User: This site on diamine N-acetyltransferase mixes aromatic and aliphatic patches with acidic and basic side chains. How can a nanobody cover the greasy parts without burying or repelling charges?

Target: MTQDTKLSLREVTASTVRTICRLEVMEHQKRFVAPNSVSIAQAYFCEEAWFRAIYHEDTPVGFLMLHEELEKGQYFLWRFMIDKEHQGKGYGKEALQLLVDRIKGMPNATGLTLSCVPSADGPEDFYKKLDFSFTGEIDVGEKVYRLDF

Starting nanobody: QVKLEESGGGLVQAGGSLRLSCAASERSLILFAMAWFRQAPGAEREFVAVIREFGDITYYADSVKGRFTISRDNAKVTVYLQMNNLKREDTAVYFCAVSVIPSRRMFLSGKSYWGQGTQVTVSS

The two are predicted to dock like this:
């Protein structure tokens, strides 16, 4: 479906979890995304969480997590990070395209929602380039963006 | 099972200060965002402040910016709201809440935790 990509979304396992938890964003980005260890701990206490490691070939390069409400068809991008040593290579765009393709096959799916900090050094431009649109809503201090399918 | 317990409310004159506390019964709650909401008689609950589970990230409703400060103590699993320069419009029941995703929809859904509330009354 997508272009020739060597990215894959893989389950985190007992043998890979330490490696995934060591992935980290640039220092200035840490205020926008929790460490992967925190995200995985949150998922343990949240049945609606769904997360995957992002691999380029056999190299782990990132992590993503959704909050999924299947009955309501509501899909929220909870976490999304590319490791600092792998940024600037298009991996974020490719990984998000893989994620969107999966969600399109999910129950009642009509789009993907996220929120982000209204900051000049934040991820807004990245999401806009991926066709997310600001909804006009500021929710608990964050701008709400949506990609409609 | 999970309890959030607010304290520190009371009667205070306009211009005064109060500090609210909310203690959580489960240590796992330090993994999530903690927030304060308030509800005046006949009104819907409104957002006051939130502190995120990572970084030093806080957000405030416009009506309280510069007067209220939210903070947390993870060792005590407690969130605080320091309320300064109180106005009559701040009179409300104040609730602490915890949600996996800090959004109004998620806080107001059945998937969040709420305290019982503490009354703050600001007299003229």
């Amino acid at each position: 479906m997508t272009q020739d990509t060597k990215l894959s979304l893989r389950e985190v396992t007992a043998s890979t979890v330490r490696t995934i938890c060591r992935l980290e964003v640039m220092e200035h980005q840490k205020r926008f995304v929790a460490p992967n260890s925190v995200s995985i701990a949150q998922a343990y206490f949240c049945e609606e969480a769904w997360f995957r490691a992002i691999y380029h070939e056999d190299t782990p390069v990132g992590f993503l997590m959704l909050h999924e409400e299947l009955e309501k068809g509501q899909y929220f991008l909870w976490r999304f990070m590319i490791d600092k040593e792998h940024q600037g290579k298009g991996y974020g765009k490719e990984a998000l395209q893989l994620l969107v393709d999966r969600i399109k096959g999910m129950p009642n799916a009509t789009g993907l929602t996220l929120s982000c900090v209204p900051s000049a050094d934040g991820p807004e431009d990245f999401y806009k380039k991926l066709d997310f649109s600001f909804t006009g809503e500021i929710d608990v201090g964050e701008k709400v963006y949506r990609l409609d399918f | 099972q999970v309890k959030l317990e607010e304290s520190g409310g009371g009667l205070v004159q306009a211009g005064g200060s109060l500090r609210l506390s909310c203690a959580a019964s489960e240590r796992s709650l330090i993994l999530f965002a903690m927030a304060w909401f308030r509800q005046a008689p006949g009104a819907e609950r409104e957002f006051v402040a939130v502190i995120r589970e990572f970084g030093d990230i806080t957000y405030y409703a416009d009506s309280v910016k510069g007067r209220f400060t939210i903070s947390r103590d993870n060792a005590k699993v407690t969130v605080y709201l320091q309320m300064n320069n109180l106005k009559r419009e701040d009179t409300a029941v104040y609730f602490c809440a915890v949600s996996v995703i800090p959004s109004r929809r998620m806080f107001l859904s059945g998937k969040s935790y709420w305290g019982q509330g503490t009354q703050v009354t600001v007299s003229s």

Expert: We can follow its mutations, comparing each step with the best design so far, the parent sequence. All structures and outcomes are computed, not measured. Numbering runs sequentially along each chain, not by an antibody scheme.

User: Binder Arg104 makes a backbone hydrogen bond to target Asp139. Does leucine in place of Arg104 damage the interface?

Expert: No, it likely benefits binding, and it is carried forward. Leucine keeps that bond and rests against target Val140, probably adding hydrophobic contact.

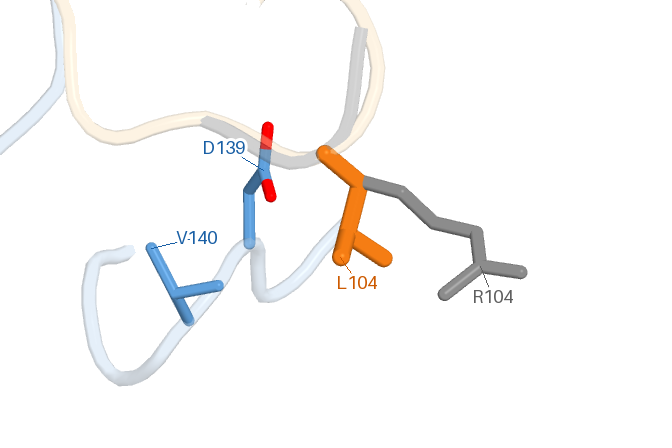
Leucine (orange) in place of Arg104 (gray), with target Asp139 and Val140 (blue). Dashes in these pictures mark polar contacts in a single prediction; the discussion ignores those that don't recur across predictions.

User: What is the net effect of methionine in place of Ser28, which contacts target Phe45, and leucine in place of Pro102, which grazes target Val140?

Expert: A predicted gain, so both join the parent sequence. Methionine keeps the Phe45 contact, leucine meets target Val140 and Glu142, and binder Tyr59 reaches target Pro118. Fuller packing may explain it, though neither mutation is isolated.

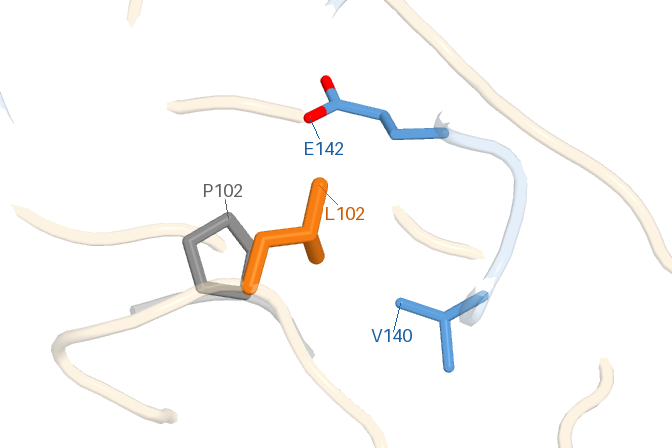
Leucine in place of Pro102, with target Val140 and Glu142.

User: Binder Tyr59 contacts target Pro118, Gly141 and Glu142, hydrogen-bonding to the last, while binder Ser103 skims target Asp139 and Val140. Does asparagine in place of Tyr59, with tyrosine in place of Ser103, strengthen or weaken the complex?

Expert: It is predicted to weaken it greatly. Asparagine retains only Gly141. The new tyrosine reaches target Phe76, Asp139 and Val144, apparently without compensating.

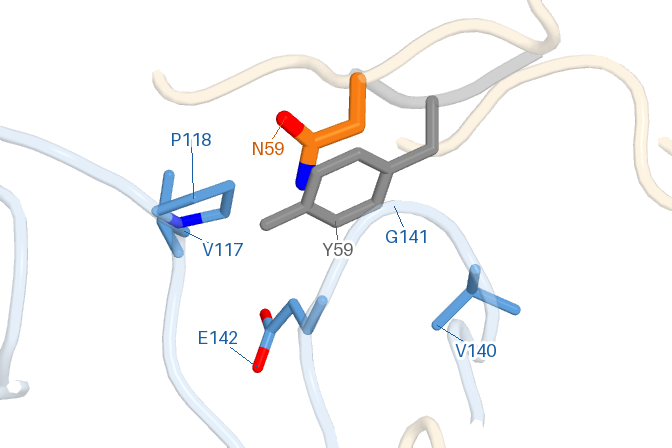
Asparagine in place of Tyr59, with target Pro118, Gly141 and Glu142.

User: Is the interface harmed by threonine in place of Met28, beside target Phe45, plus proline in place of Leu102, against target Val140 and Glu142?

Expert: Yes, binding likely suffers. Threonine still meets Phe45, but proline hardly reaches Val140, suggesting that leucine's packing matters.

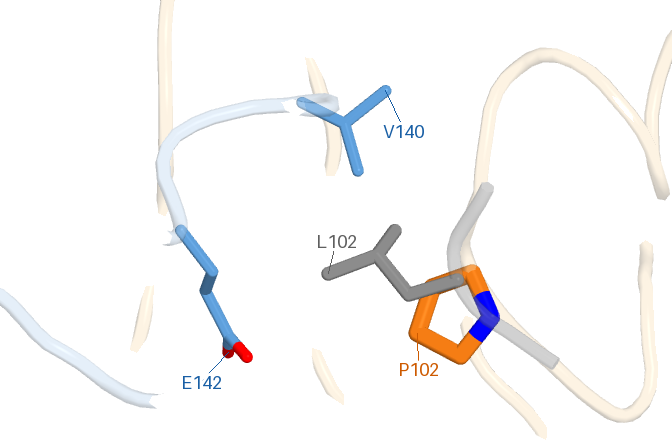
Proline in place of Leu102, with target Val140 and Glu142.

User: What comes of lysine in place of Ile101, which nestles against target His67, Phe76 and Trp78?

Expert: A large predicted loss. Lysine touches the same rings, but probably pays for burying its charge there.

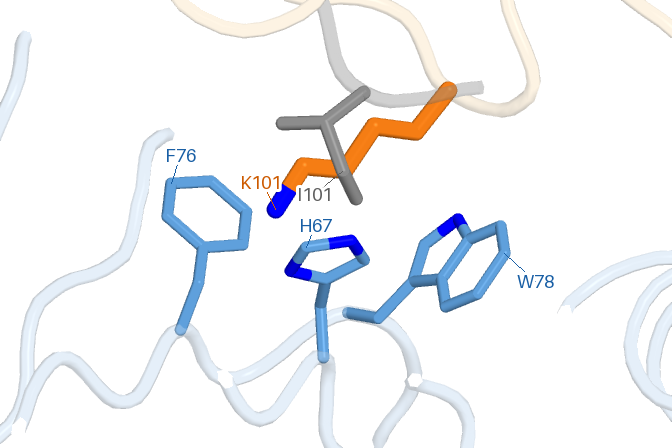
Lysine in place of Ile101, with target His67, Phe76 and Trp78.

User: Take glycine in place of Asp56, which brushes target Arg31, and glutamine in place of Tyr59, bonded to target Glu142. Stronger or weaker?

Expert: Much weaker, as modelled. Glycine has no lasting contact, and glutamine only skims target Val117, Val140 and Gly141. Losing tyrosine's ring and hydrogen bond is a plausible cause.

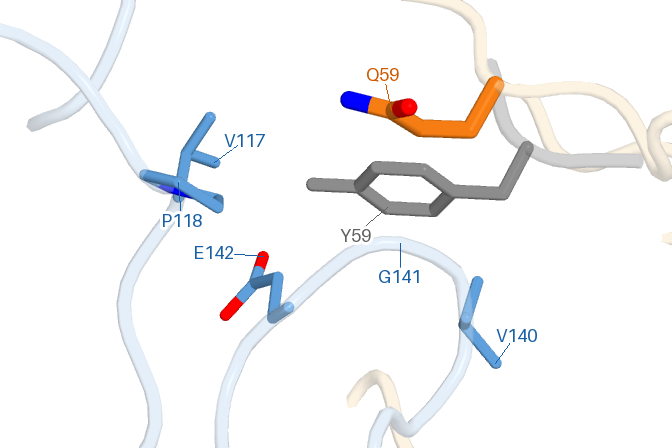
Glutamine in place of Tyr59, with target Val117, Val140 and Gly141.

User: Binder Phe32 touches target Gln42 and Phe45, while binder Glu53 bonds to target Gln42 and Arg79. Does tyrosine in place of Phe32, with leucine in place of Glu53, do damage?

Expert: Yes, binding likely suffers badly. Tyrosine hydrogen-bonds to the Phe45 backbone, while leucine finds no steady partner. The lost salt bridge to Arg79 may contribute.

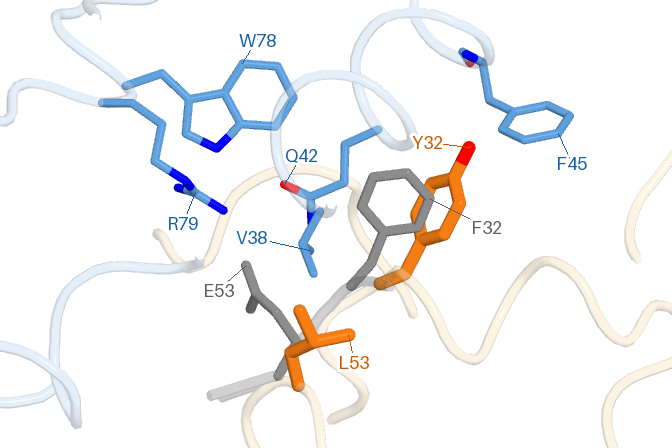
Tyrosine in place of Phe32 and leucine in place of Glu53, with target Gln42, Phe45 and Arg79.

User: What results from tryptophan in place of binder Phe32, beside target Gln42 and Phe45, plus aspartate in place of Ile101, on the target's aromatic cluster?

Expert: A large predicted loss, with a shifted pose. Tryptophan scarcely meets Phe45. Aspartate bonds to target Trp78 and Arg79 but leaves His67 and Phe76, probably a poor trade for hydrophobic packing.

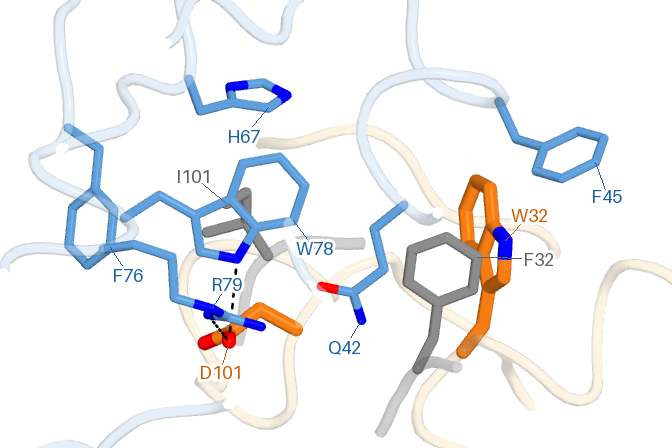
Aspartate in place of Ile101 and tryptophan in place of Phe32, with target Phe45, Trp78 and Arg79.

User: Does tyrosine in place of Gly55, which grazes target Arg31, strengthen or weaken the complex?

Expert: It likely weakens it greatly. Tyrosine reaches target Lys30 and Pro35, but binder Phe54 loses target Phe32, and binder Tyr59 its hydrogen bond. The loop may need glycine's small size or flexibility.

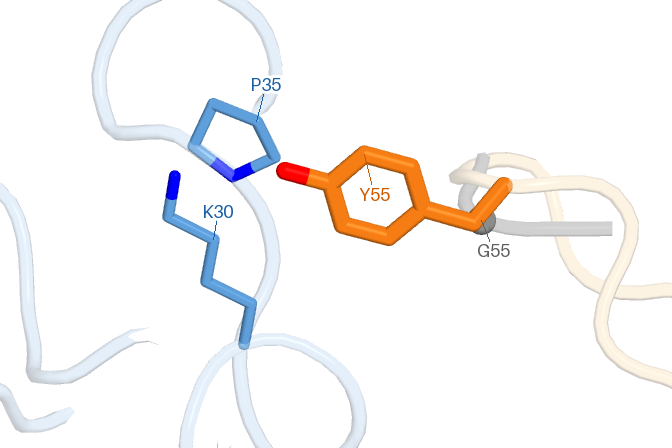
Tyrosine in place of Gly55, with target Lys30 and Pro35 and the old binder overlaid on the new pose.

User: Binder Leu31 contacts target Ala41, Gln42 and Phe45, and binder Leu104 bonds to target Asp139. Does glutamate in place of Leu31, with proline in place of Leu104, hurt?

Expert: Yes, binding likely suffers severely. The nanobody sits differently, with glutamate disengaged and proline on target His67, Phe76 and Trp78. Either could be responsible: glutamate brings charge to a greasy patch, and proline lacks a backbone hydrogen to donate.

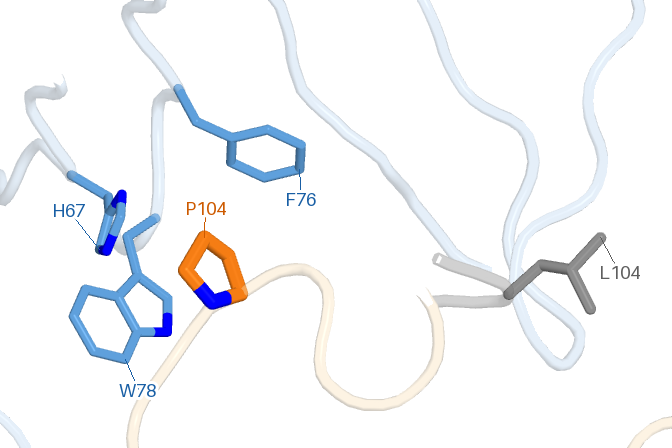
Proline in place of Leu104, with target His67, Phe76 and Trp78 and the old binder overlaid on the new pose.

User: What is the net effect of leucine in place of Phe54, lying along target Arg31 through Ala34, and isoleucine in place of Met106, brushing target His67 and Glu69?

Expert: A large computed loss. Leucine merely grazes target Val38, and isoleucine His67. Covering that target stretch probably takes an aromatic ring.

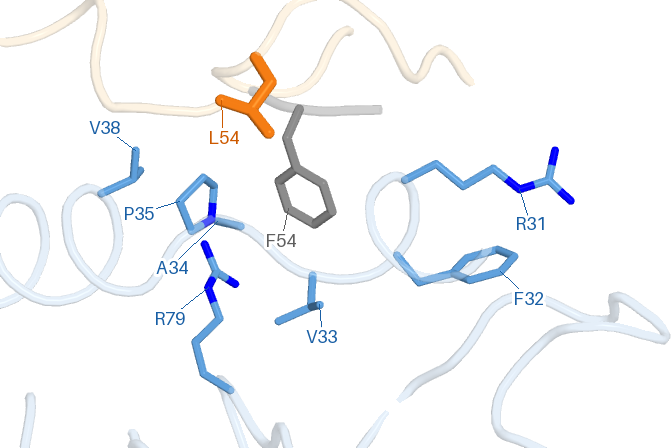
Leucine in place of Phe54, with target Arg31 through Pro35 and Val38.

User: Is the complex stronger or weaker with glutamate in place of Leu104, the backbone partner of target Asp139?

Expert: Far weaker, by prediction. The hydrogen bond survives, but the two acids now sit close together and presumably repel.

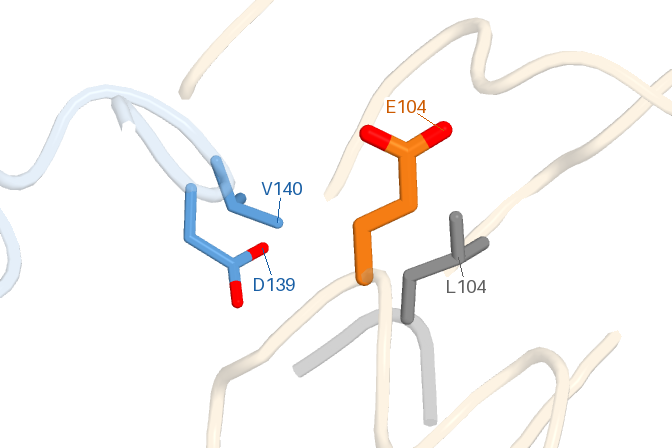
Glutamate in place of Leu104, with target Asp139 and Val140.

User: Does phenylalanine in place of Ile101, against target His67, Phe76 and Trp78, damage the interface?

Expert: Yes, binding likely suffers. All three contacts persist, so they don't explain it; perhaps isoleucine's shape fits better.

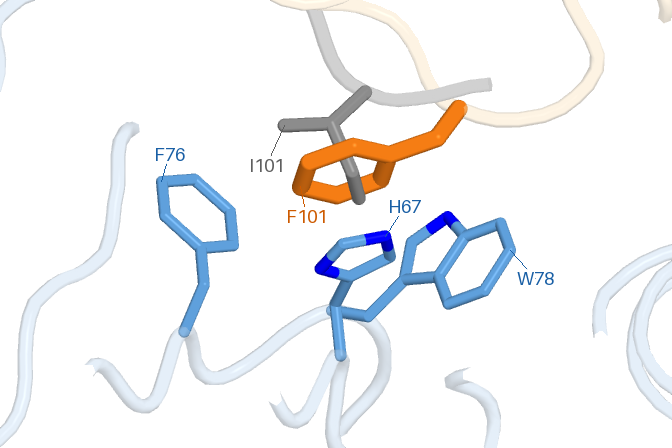
Phenylalanine in place of Ile101, with target His67, Phe76 and Trp78.

User: What follows from phenylalanine in place of both Gly55, near target Arg31, and Leu102, on target Val140 and Glu142?

Expert: A predicted net loss. The first ring only brushes target Lys30, and the second keeps just Val140. Binder Phe54 also loses contacts, possibly disturbed by its bulkier neighbour.

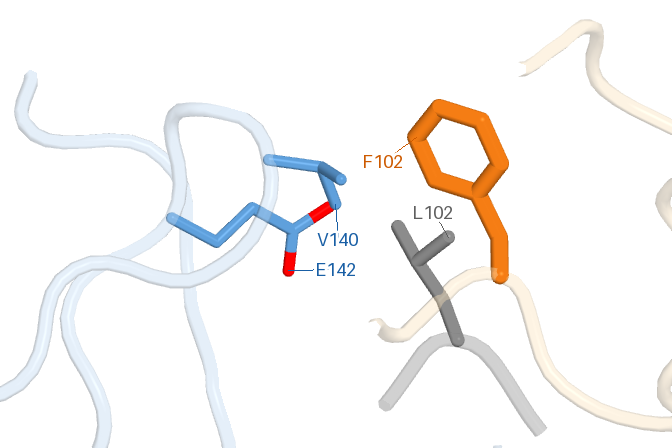
Phenylalanine in place of Leu102, with target Val140 and Glu142.

User: Binder Arg105 pairs with target Glu69, near target Lys72. Does lysine in place of Arg105 strengthen or weaken the complex?

Expert: It is expected to weaken it. Lysine loses the salt bridge and only skims target Gln74, suggesting that arginine's reach matters beyond its charge.

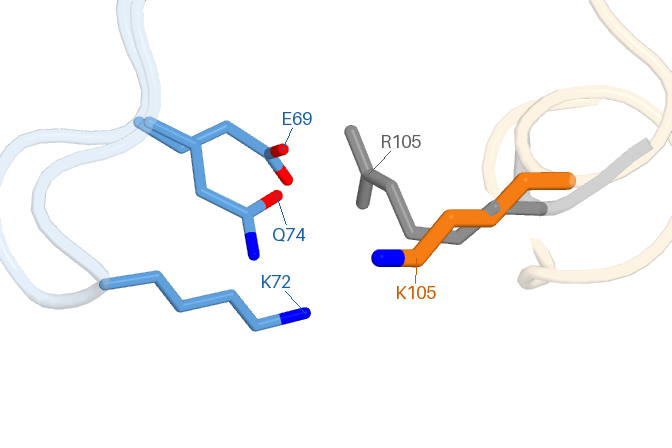
Lysine in place of Arg105, with target Glu69, Lys72 and Gln74.

User: Is there harm from asparagine in place of Ala33, which has no steady target contact, plus tyrosine in place of Phe54, along target Arg31 through Ala34?

Expert: No, binding likely benefits, and both enter the parent sequence. Tyrosine covers target Val33, Ala34 and Pro35. Binder Phe32 gains target Trp78, and binder Arg52 settles against target Val117 and Glu142. Packing seems better overall, and asparagine, though not in steady contact, could help indirectly.

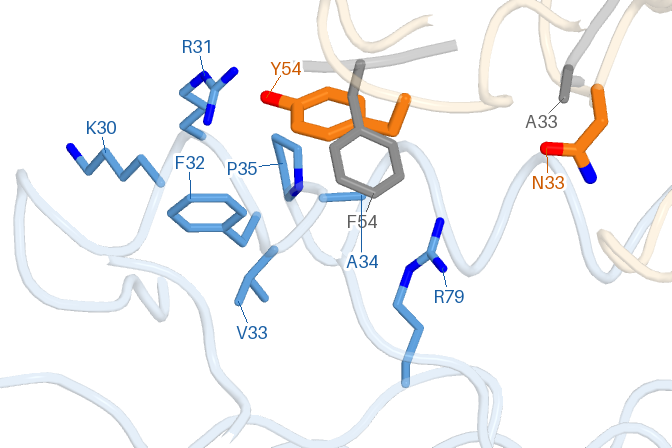
Tyrosine in place of Phe54 and asparagine in place of Ala33, with target Val33, Ala34 and Pro35.

User: What is the net effect of threonine in place of Tyr59, which covers target Pro118 and Val140 through Glu142, and isoleucine in place of Ser103, which grazes target Asp139 and Val140?

Expert: A large predicted loss. Isoleucine meets target Phe76, Ser115, Asp139 and Val144, but threonine hardly reaches the target. The missing tyrosine probably outweighs the new packing.

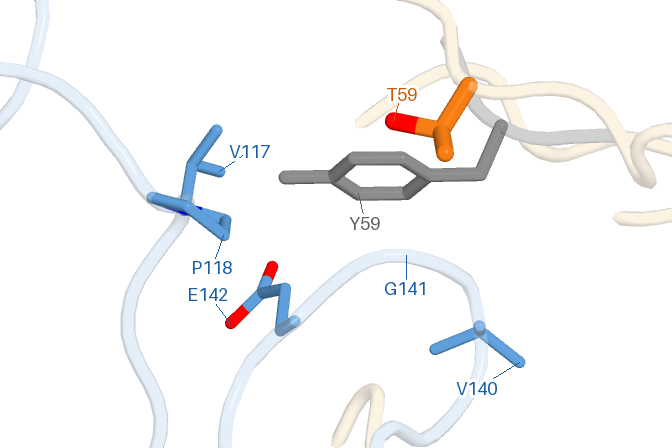
Threonine in place of Tyr59, with target Pro118, Val140 and Glu142.

User: Binder Tyr59 and Leu102 both touch target Val140 and Glu142. Does asparagine in place of Tyr59, with tryptophan in place of Leu102, strengthen or weaken the complex?

Expert: It likely weakens it. Asparagine keeps only Val140. Tryptophan holds both contacts and hydrogen-bonds to the Val140 backbone, perhaps partly offsetting the lost tyrosine.

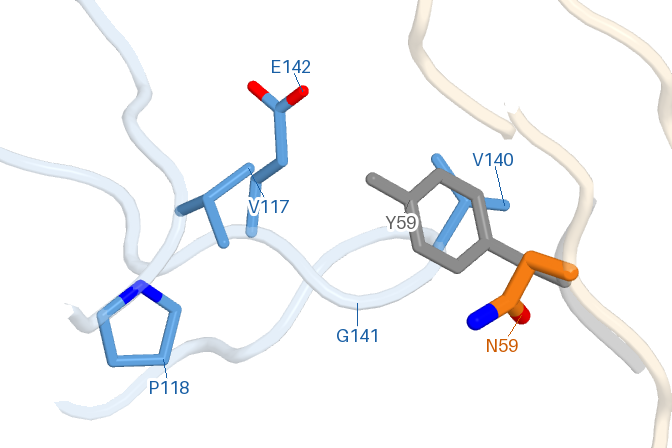
Asparagine in place of Tyr59, with target Pro118, Val140 and Glu142.

User: Which design comes out best, and what does this target want?

Expert: The best carries Met28, Asn33, Tyr54, Leu102 and Leu104, and is predicted to bind far better than the start.

Its sequence: QVKLEESGGGLVQAGGSLRLSCAASERMLILFNMAWFRQAPGAEREFVAVIREYGDITYYADSVKGRFTISRDNAKVTVYLQMNNLKREDTAVYFCAVSVILSLRMFLSGKSYWGQGTQVTVSS

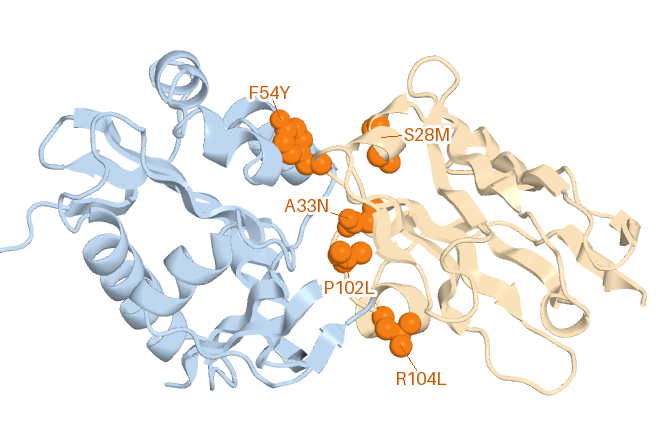
The final complex, with the target pale blue, the binder pale orange and the changed side chains as orange spheres.

The predictions favor nonpolar side chains on the target's greasy patches: binder Met28, Leu31 and Phe32 on target Phe45, binder Ile101 on target His67, Phe76 and Trp78, and binder Leu102 and Leu104 on target Val140. They also favor aromatic rings at binder positions 54 and 59, and retain salt bridges from binder Arg52, Glu53 and Arg105 to target Glu142, Arg79 and Glu69, respectively.

On the binder, single mutations argue against lysine or phenylalanine at 101, an acid at 104, lysine at 105 and a bulky ring at 55. Paired mutations suggest, less directly, that the rings at 54 and 59 should not be traded for contacts elsewhere.